# Redesigning a minibinder against a Hyphomicrobiales protein

The target is calcium/calmodulin dependent protein kinase II from Hyphomicrobiales, possibly a single domain of it.

Target sequence: MVANYAPDAVLLPTLSKKVRYTQKEREDYFRGFLKKKPVGHIDSRTIRTGCNEALDTGTYTFTFGDGSKAAARYTFTYGWNGKNWVITSHHSSAMPQ

Starting binder: QRYVRFVFRYDDPRGGRQIIEMLAPAKPGDDAEAVRRRIESSPSPRLLLAVLREDLRGSRAPVRIEITSSLSSSDRESLRRFFRRLIERAQQ

Predicted starting complex, target first:
Amino acid sequence: MVANYAPDAVLLPTLSKKVRYTQKEREDYFRGFLKKKPVGHIDSRTIRTGCNEALDTGTYTFTFGDGSKAAARYTFTYGWNGKNWVITSHHSSAMPQ
Amino acid sequence: QRYVRFVFRYDDPRGGRQIIEMLAPAKPGDDAEAVRRRIESSPSPRLLLAVLREDLRGSRAPVRIEITSSLSSSDRESLRRFFRRLIERAQQ
Repeated sequence: MVANYAPDAVLLPTLSKKVRYTQKEREDYFRGFLKKKPVGHIDSRTIRTGCNEALDTGTYTFTFGDGSKAAARYTFTYGWNGKNWVITSHHSSAMPQ
Repeated sequence: QRYVRFVFRYDDPRGGRQIIEMLAPAKPGDDAEAVRRRIESSPSPRLLLAVLREDLRGSRAPVRIEITSSLSSSDRESLRRFFRRLIERAQQ
């Protein structure tokens, strides 16, 4: 599911000490990531949802424009803001070698 | 029991294993209509529909539905029919 990040969403990206708390910080991270021309595939996924909150956790693999690949474990959390489902947090960690 | 638990299981056409667990609050004395109404008044069916459409639009892949609750067999079957209709919509 494609969703926007909430204004106060927390992003913990792979192999970075900096947690991104603001829209600008998240955009700065994704600008660098998108330069690599990533194409993602969900390898496994479990979604758990209640009435107005949801969790999406699993594994994904990115293939980049240079042909390299990165596998990772992820968790997204979601909230309902009255109109849309929005990402409230995203944690991604590299798959152990 | 504080929740009715729904589990939707399927494989997407790309081979990914998909599990969706939905928890709906349950109250003493609830029947299927009370639970369905509570679900329909929440955004969770919209999330379920969106995910199933992304994964299964145009597919006939089976989606298995497991319901865990203290509801009667007839109430569970009523809720299964409700979700079956939603799944059919997603797969069109």

Nothing here rests on a binding measurement; every structure and every effect is a prediction.

## The binder's second strand and second helix

If Gln18Asp were made in the starting binder, binding would probably be compromised. Gln18, on the second strand, had hydrogen-bonded to target Arg45 and rested against it. Aspartate offered a complementary charge but may have been too short, and no reliable complex emerged.

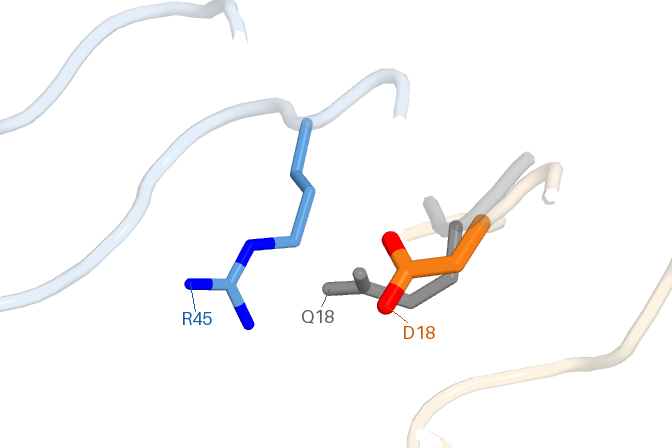
Gln18Asp beside target Arg45, with the old side chain gray, the new one orange and target residues blue. The close-ups each come from a single predicted structure, whose polar contacts are dashed; only those that persist from model to model count as bonds in the text.

Pro43Leu, placed in the starting binder, seemed unfavorable to predicted binding. Pro43, in the second helix, had nestled against target Cys51, Trp80 and Trp85, with a backbone hydrogen bond to Trp85. Leucine left the binder's placement uncertain, perhaps because it was too bulky for this patch.

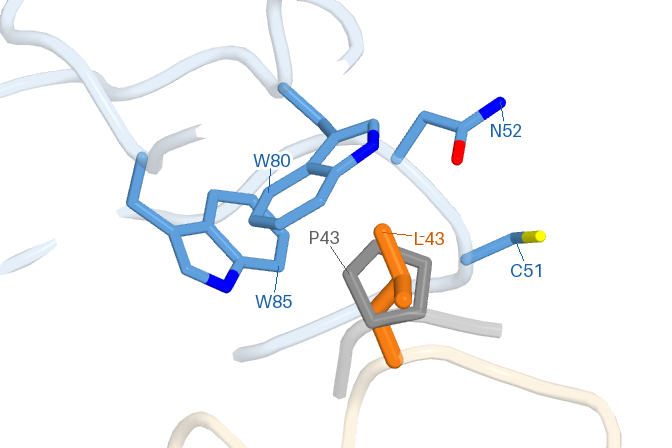
Pro43Leu with target Cys51, Asn52, Trp80 and Trp85.

Given Pro43Ala, the binder was expected to bind about as well as before. Alanine kept the tryptophan contacts and made a backbone hydrogen bond with target Cys51, while binder Arg46 lost its bond to the target's Lys83 backbone. A small nonpolar residue apparently sufficed, but proline stayed.

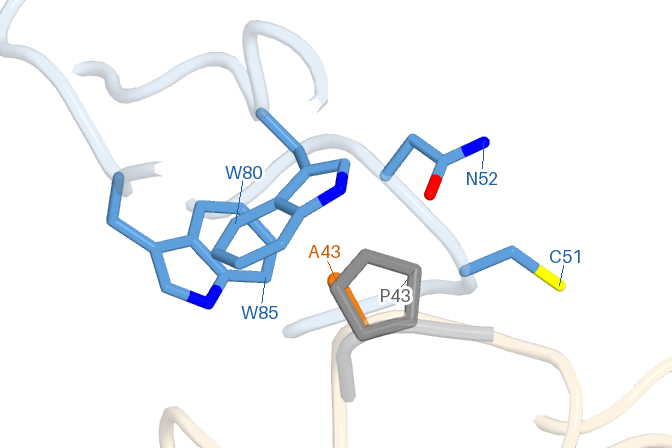
Pro43Ala with target Cys51, Asn52, Trp80 and Trp85.

The predicted outcome of Glu21Met was a loss of binding. Glu21 had paired its backbone with target Ile47 and Thr49 and formed a salt bridge with target Arg48. Methionine could not supply that charge, which may explain why the model settled on no convincing arrangement.

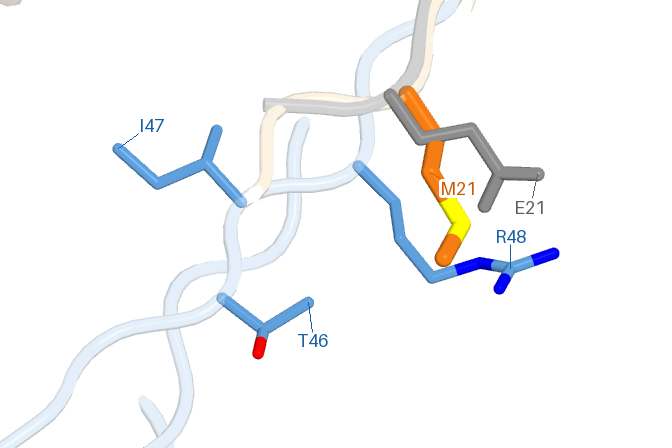
Glu21Met with target Thr46, Ile47 and Arg48.

## Around target Arg45 and Thr46

With Gln18Tyr and Asp55Asn made together, predicted binding improved. Tyr18 gave up glutamine's hydrogen bond but lay against both Ile42 and Arg45 of the target, as a broad aromatic ring can. Asn55 lost aspartate's salt bridge to Arg45, and binder Glu54 formed one instead, while binder Arg14 left target His41. Neither change could be credited alone, and both entered the best design so far.

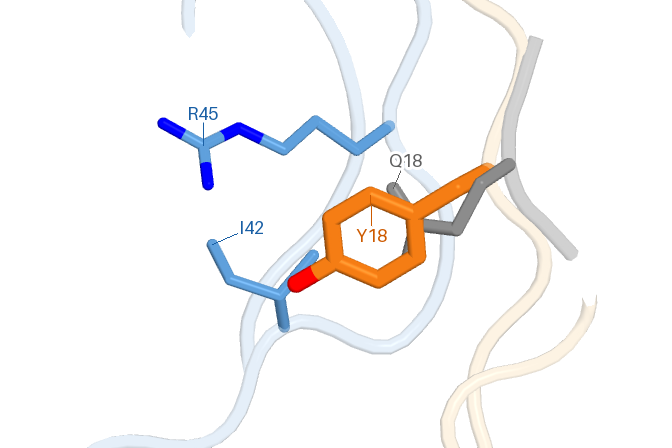
Gln18Tyr with target Ile42 and Arg45.

Ile19Ser, placed in that design, appeared highly unfavorable to modelled binding. Ile19 had made backbone hydrogen bonds with target Arg45 and Ile47 and leaned on Thr46. Serine has less nonpolar surface and less preference for strands, either of which could explain why no dependable complex was found.

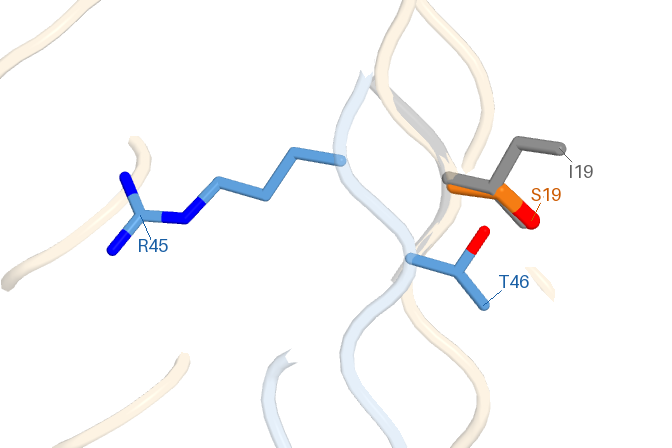
Ile19Ser with target Arg45 and Thr46.

## The interface and its surroundings

Given Ser69Gly, the binder was predicted to bind much worse, and its position on the target became uncertain. Ser69 sat in a loop with no lasting target contact, so the interface offered no explanation. Glycine's flexibility might have unsettled the binder's fold.

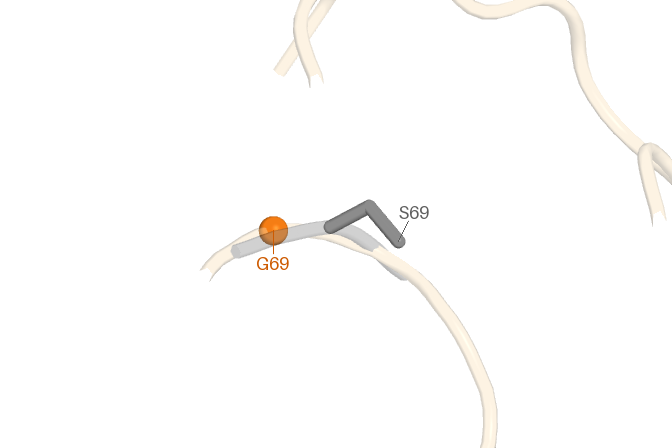
Ser69Gly, with no target residue near enough to show.

The computed outcome of Leu23Asp was a large loss. Leu23, on the second strand, had engaged target Thr49 only through a backbone hydrogen bond. The variant could not be placed with confidence, and no lost side-chain contact with the target accounted for that.

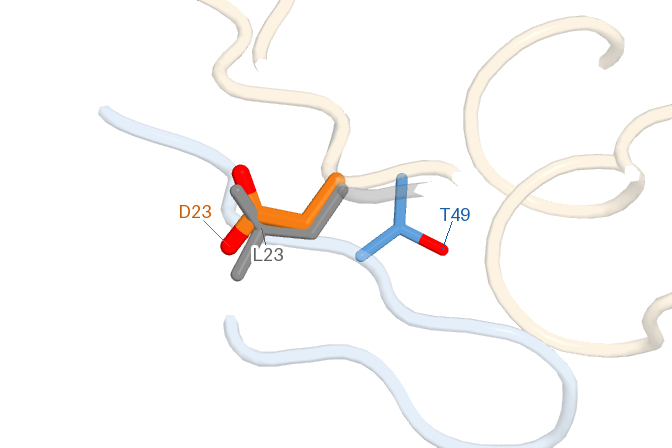
Leu23Asp, laid onto the earlier design's pose, beside target Thr49.

If Pro43Ser were made, binding would probably be severely compromised. No credible complex replaced the one in which proline met the target's tryptophans. Since the similarly sized alanine had been tolerated in the starting binder, serine's polar hydroxyl was a plausible cause.

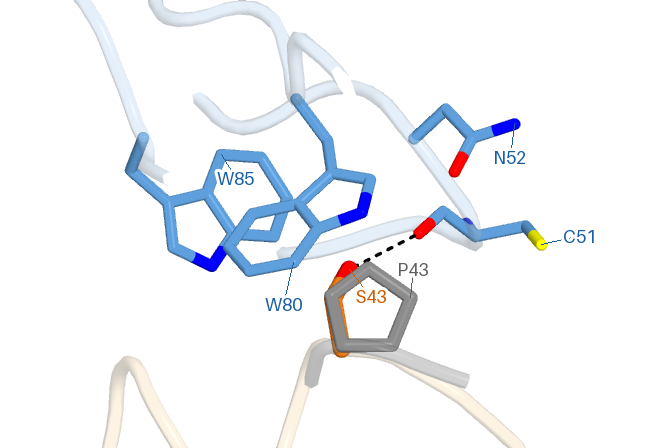
Pro43Ser with target Cys51, Asn52, Trp80 and Trp85.

Asp11Arg, placed in the best design so far, seemed highly favorable to predicted binding. Neither residue, on the first strand, touched the target steadily. Binder Arg14 regained target His41, while binder Ser44 lost a hydrogen bond to the target's Gly50 backbone. These shifts hardly explained so large a gain, although the charge reversal might have acted indirectly. Arg11 was carried forward.

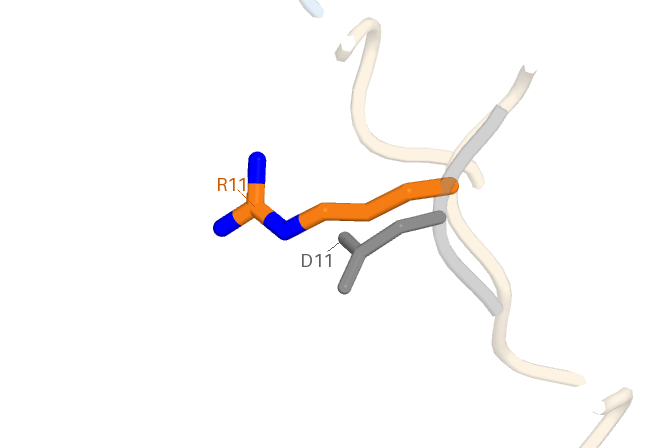
Asp11Arg, with no target residue near enough to show.

Given Leu23Asp again, now alongside Arg11, the binder was expected to bind essentially no differently. Asp23 kept the backbone hydrogen bond with target Thr49, which needs no particular side chain. The contrast with the earlier trial suggested that tolerance depended on the rest of the binder. Leucine was retained.

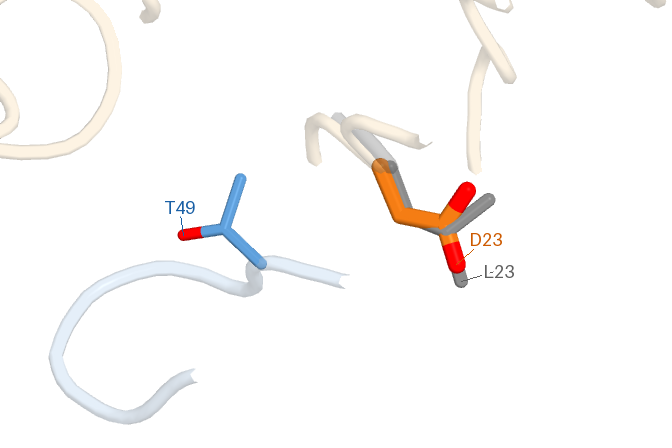
Leu23Asp in the Arg11 design, beside target Thr49.

The modelled outcome of Ile19Leu was weaker binding. Leucine preserved the backbone pairing and the contact with target Thr46, but binder Arg5 now lay near the like-charged target Arg48. That repulsion may have contributed. Taken with the serine trial, the result also suggested that isoleucine's beta-branched shape suited this strand.

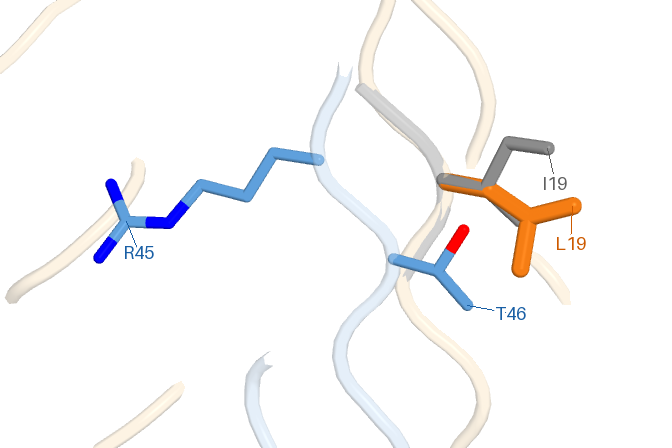
Ile19Leu with target Arg45 and Thr46.

With Pro45Leu made, predicted binding improved. Neither residue contacted the target consistently, but the neighbors rearranged: binder Ser44 and Leu47 settled against target Thr49, and binder Pro25 took over from Pro43 at target Cys51. Removing a proline may have let the second helix seat itself better. Leu45 joined the best design so far.

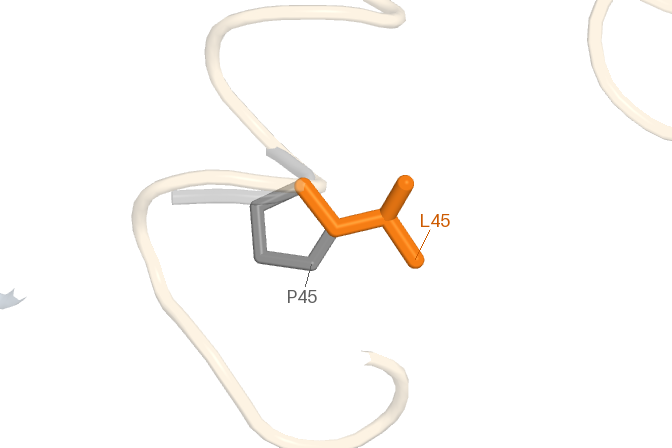
Pro45Leu, with no target residue near enough to show.

Arg2Asp seemed inconsequential for predicted binding and was not kept. In this loop near the binder's amino terminus, neither residue held on to the target, so the reversed charge presumably had little to act on.

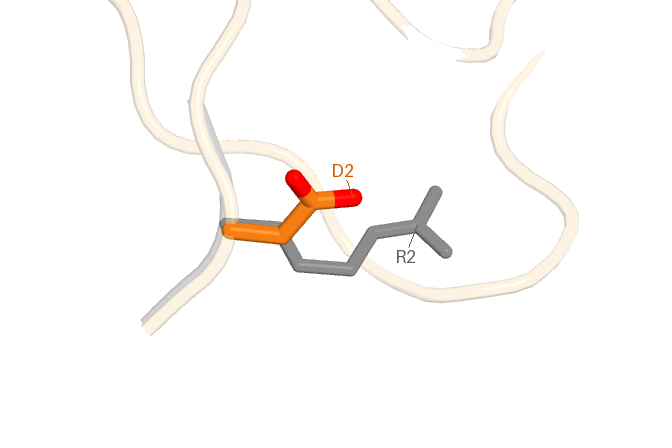
Arg2Asp, with no target residue near enough to show.

## The paired strands and the flanking helix

Given Glu21Phe, the binder was expected to bind far worse. Phenylalanine kept the backbone pairing and lay against target Thr46 and Arg48, but the salt bridge vanished. Binder Ile19, Pro25 and Leu47 lost their packing on target Thr46, Cys51 and Thr49, respectively, although binder Ser44 gained hydrogen bonds to target Thr49 and Gly50. As with methionine, a nonpolar side chain apparently could not replace the charge.

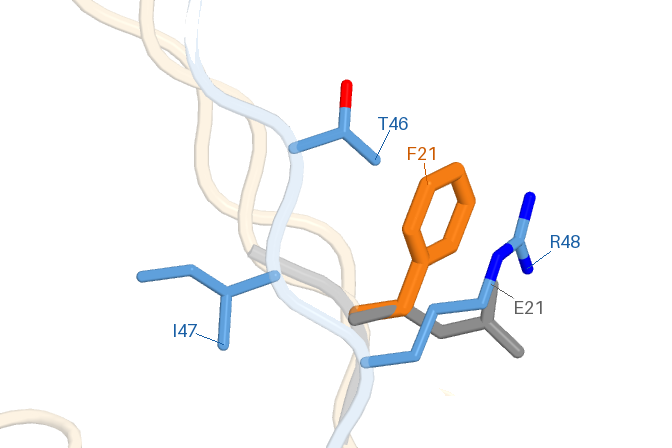
Glu21Phe with target Thr46, Ile47 and Arg48.

The predicted outcome of Tyr18Ile together with Pro43Ala was a large loss. Ile18 still touched target Arg45 but no longer reached Ile42. Ala43 kept the tryptophan contacts, while binder Pro25 left target Cys51. Alanine's earlier neutrality cast suspicion on the missing ring, but the background had changed and this trial did not separate the two changes.

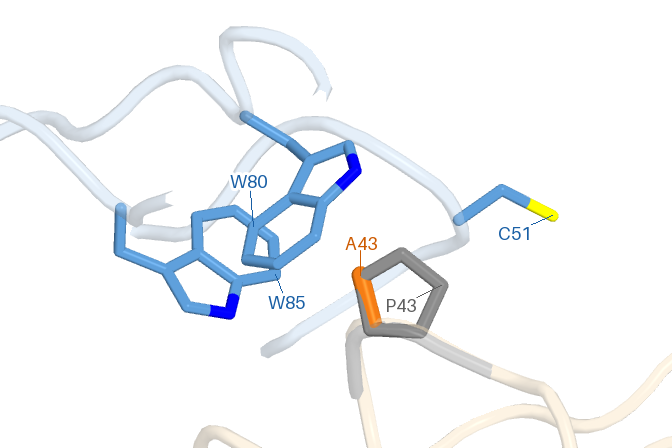
Pro43Ala with target Cys51, Trp80 and Trp85.

If Arg17Tyr were made, binding would probably be weakened. Tyrosine preserved arginine's backbone hydrogen bonds with target Asp43 and Arg45. Elsewhere, binder Pro25 slipped off target Cys51, and binder Glu54 lost its bond to the target's Val2 backbone. A positive charge near Asp43 may have helped, although no salt bridge had been seen.

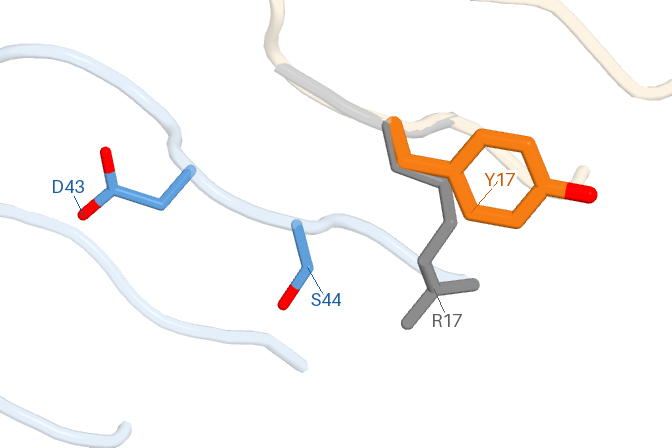
Arg17Tyr with target Asp43 and Ser44.

Glu54Asp, in the second helix, appeared to leave predicted binding about the same. The shorter side chain still touched target Met1 and hydrogen-bonded to its backbone, but no longer reached Val2. Binder Pro25 again left target Cys51, so losing that contact was not necessarily costly. Glutamate stayed.

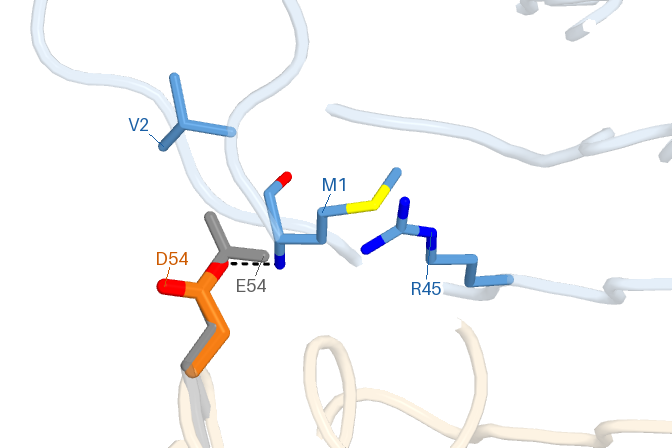
Glu54Asp with target Met1, Val2 and Arg45.

## What the target wants from a binder

The best design overall carried Asp11Arg, Gln18Tyr, Pro45Leu and Asp55Asn. It had a confidently modelled interface and was predicted to bind far better than the starting binder.

Final binder: QRYVRFVFRYRDPRGGRYIIEMLAPAKPGDDAEAVRRRIESSPSLRLLLAVLRENLRGSRAPVRIEITSSLSSSDRESLRRFFRRLIERAQQ

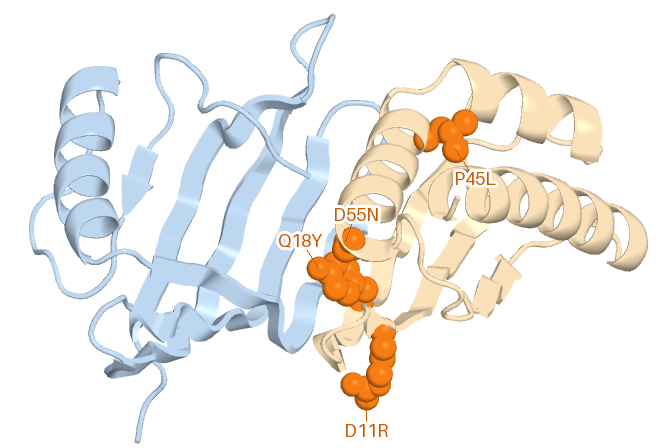
The final complex, with the target pale blue, the binder pale orange and the side chains that differ from the start as orange spheres.

The predictions favored a binder strand, residues 17 to 23, that paired its backbone with the target from Asp43 to Thr49. Along it they preferred arginine at 17, beta-branched isoleucine at 19 against target Thr46, and glutamate at 21 opposite target Arg48. Tyrosine at 18 covered target Ile42 and Arg45, though its benefit was seen only together with Asn55.

On the second helix, they favored a compact nonpolar residue at 43 against target Trp80 and Trp85, and accepted either acidic residue at 54 beside target Met1. Binder Ile20, Met22, Leu47 and Val51 supplied further nonpolar packing around target Ile47 and Thr49, but were never varied. Away from direct contact, Arg11 and Leu45 improved predicted binding.

The models argued against leucine or serine at binder position 43, nonpolar replacements for Glu21, aspartate at 18, serine or leucine at 19, tyrosine at 17 and glycine at 69. Aspartate at 23 was tolerated in only one background, so a change was best judged within the design that would carry it.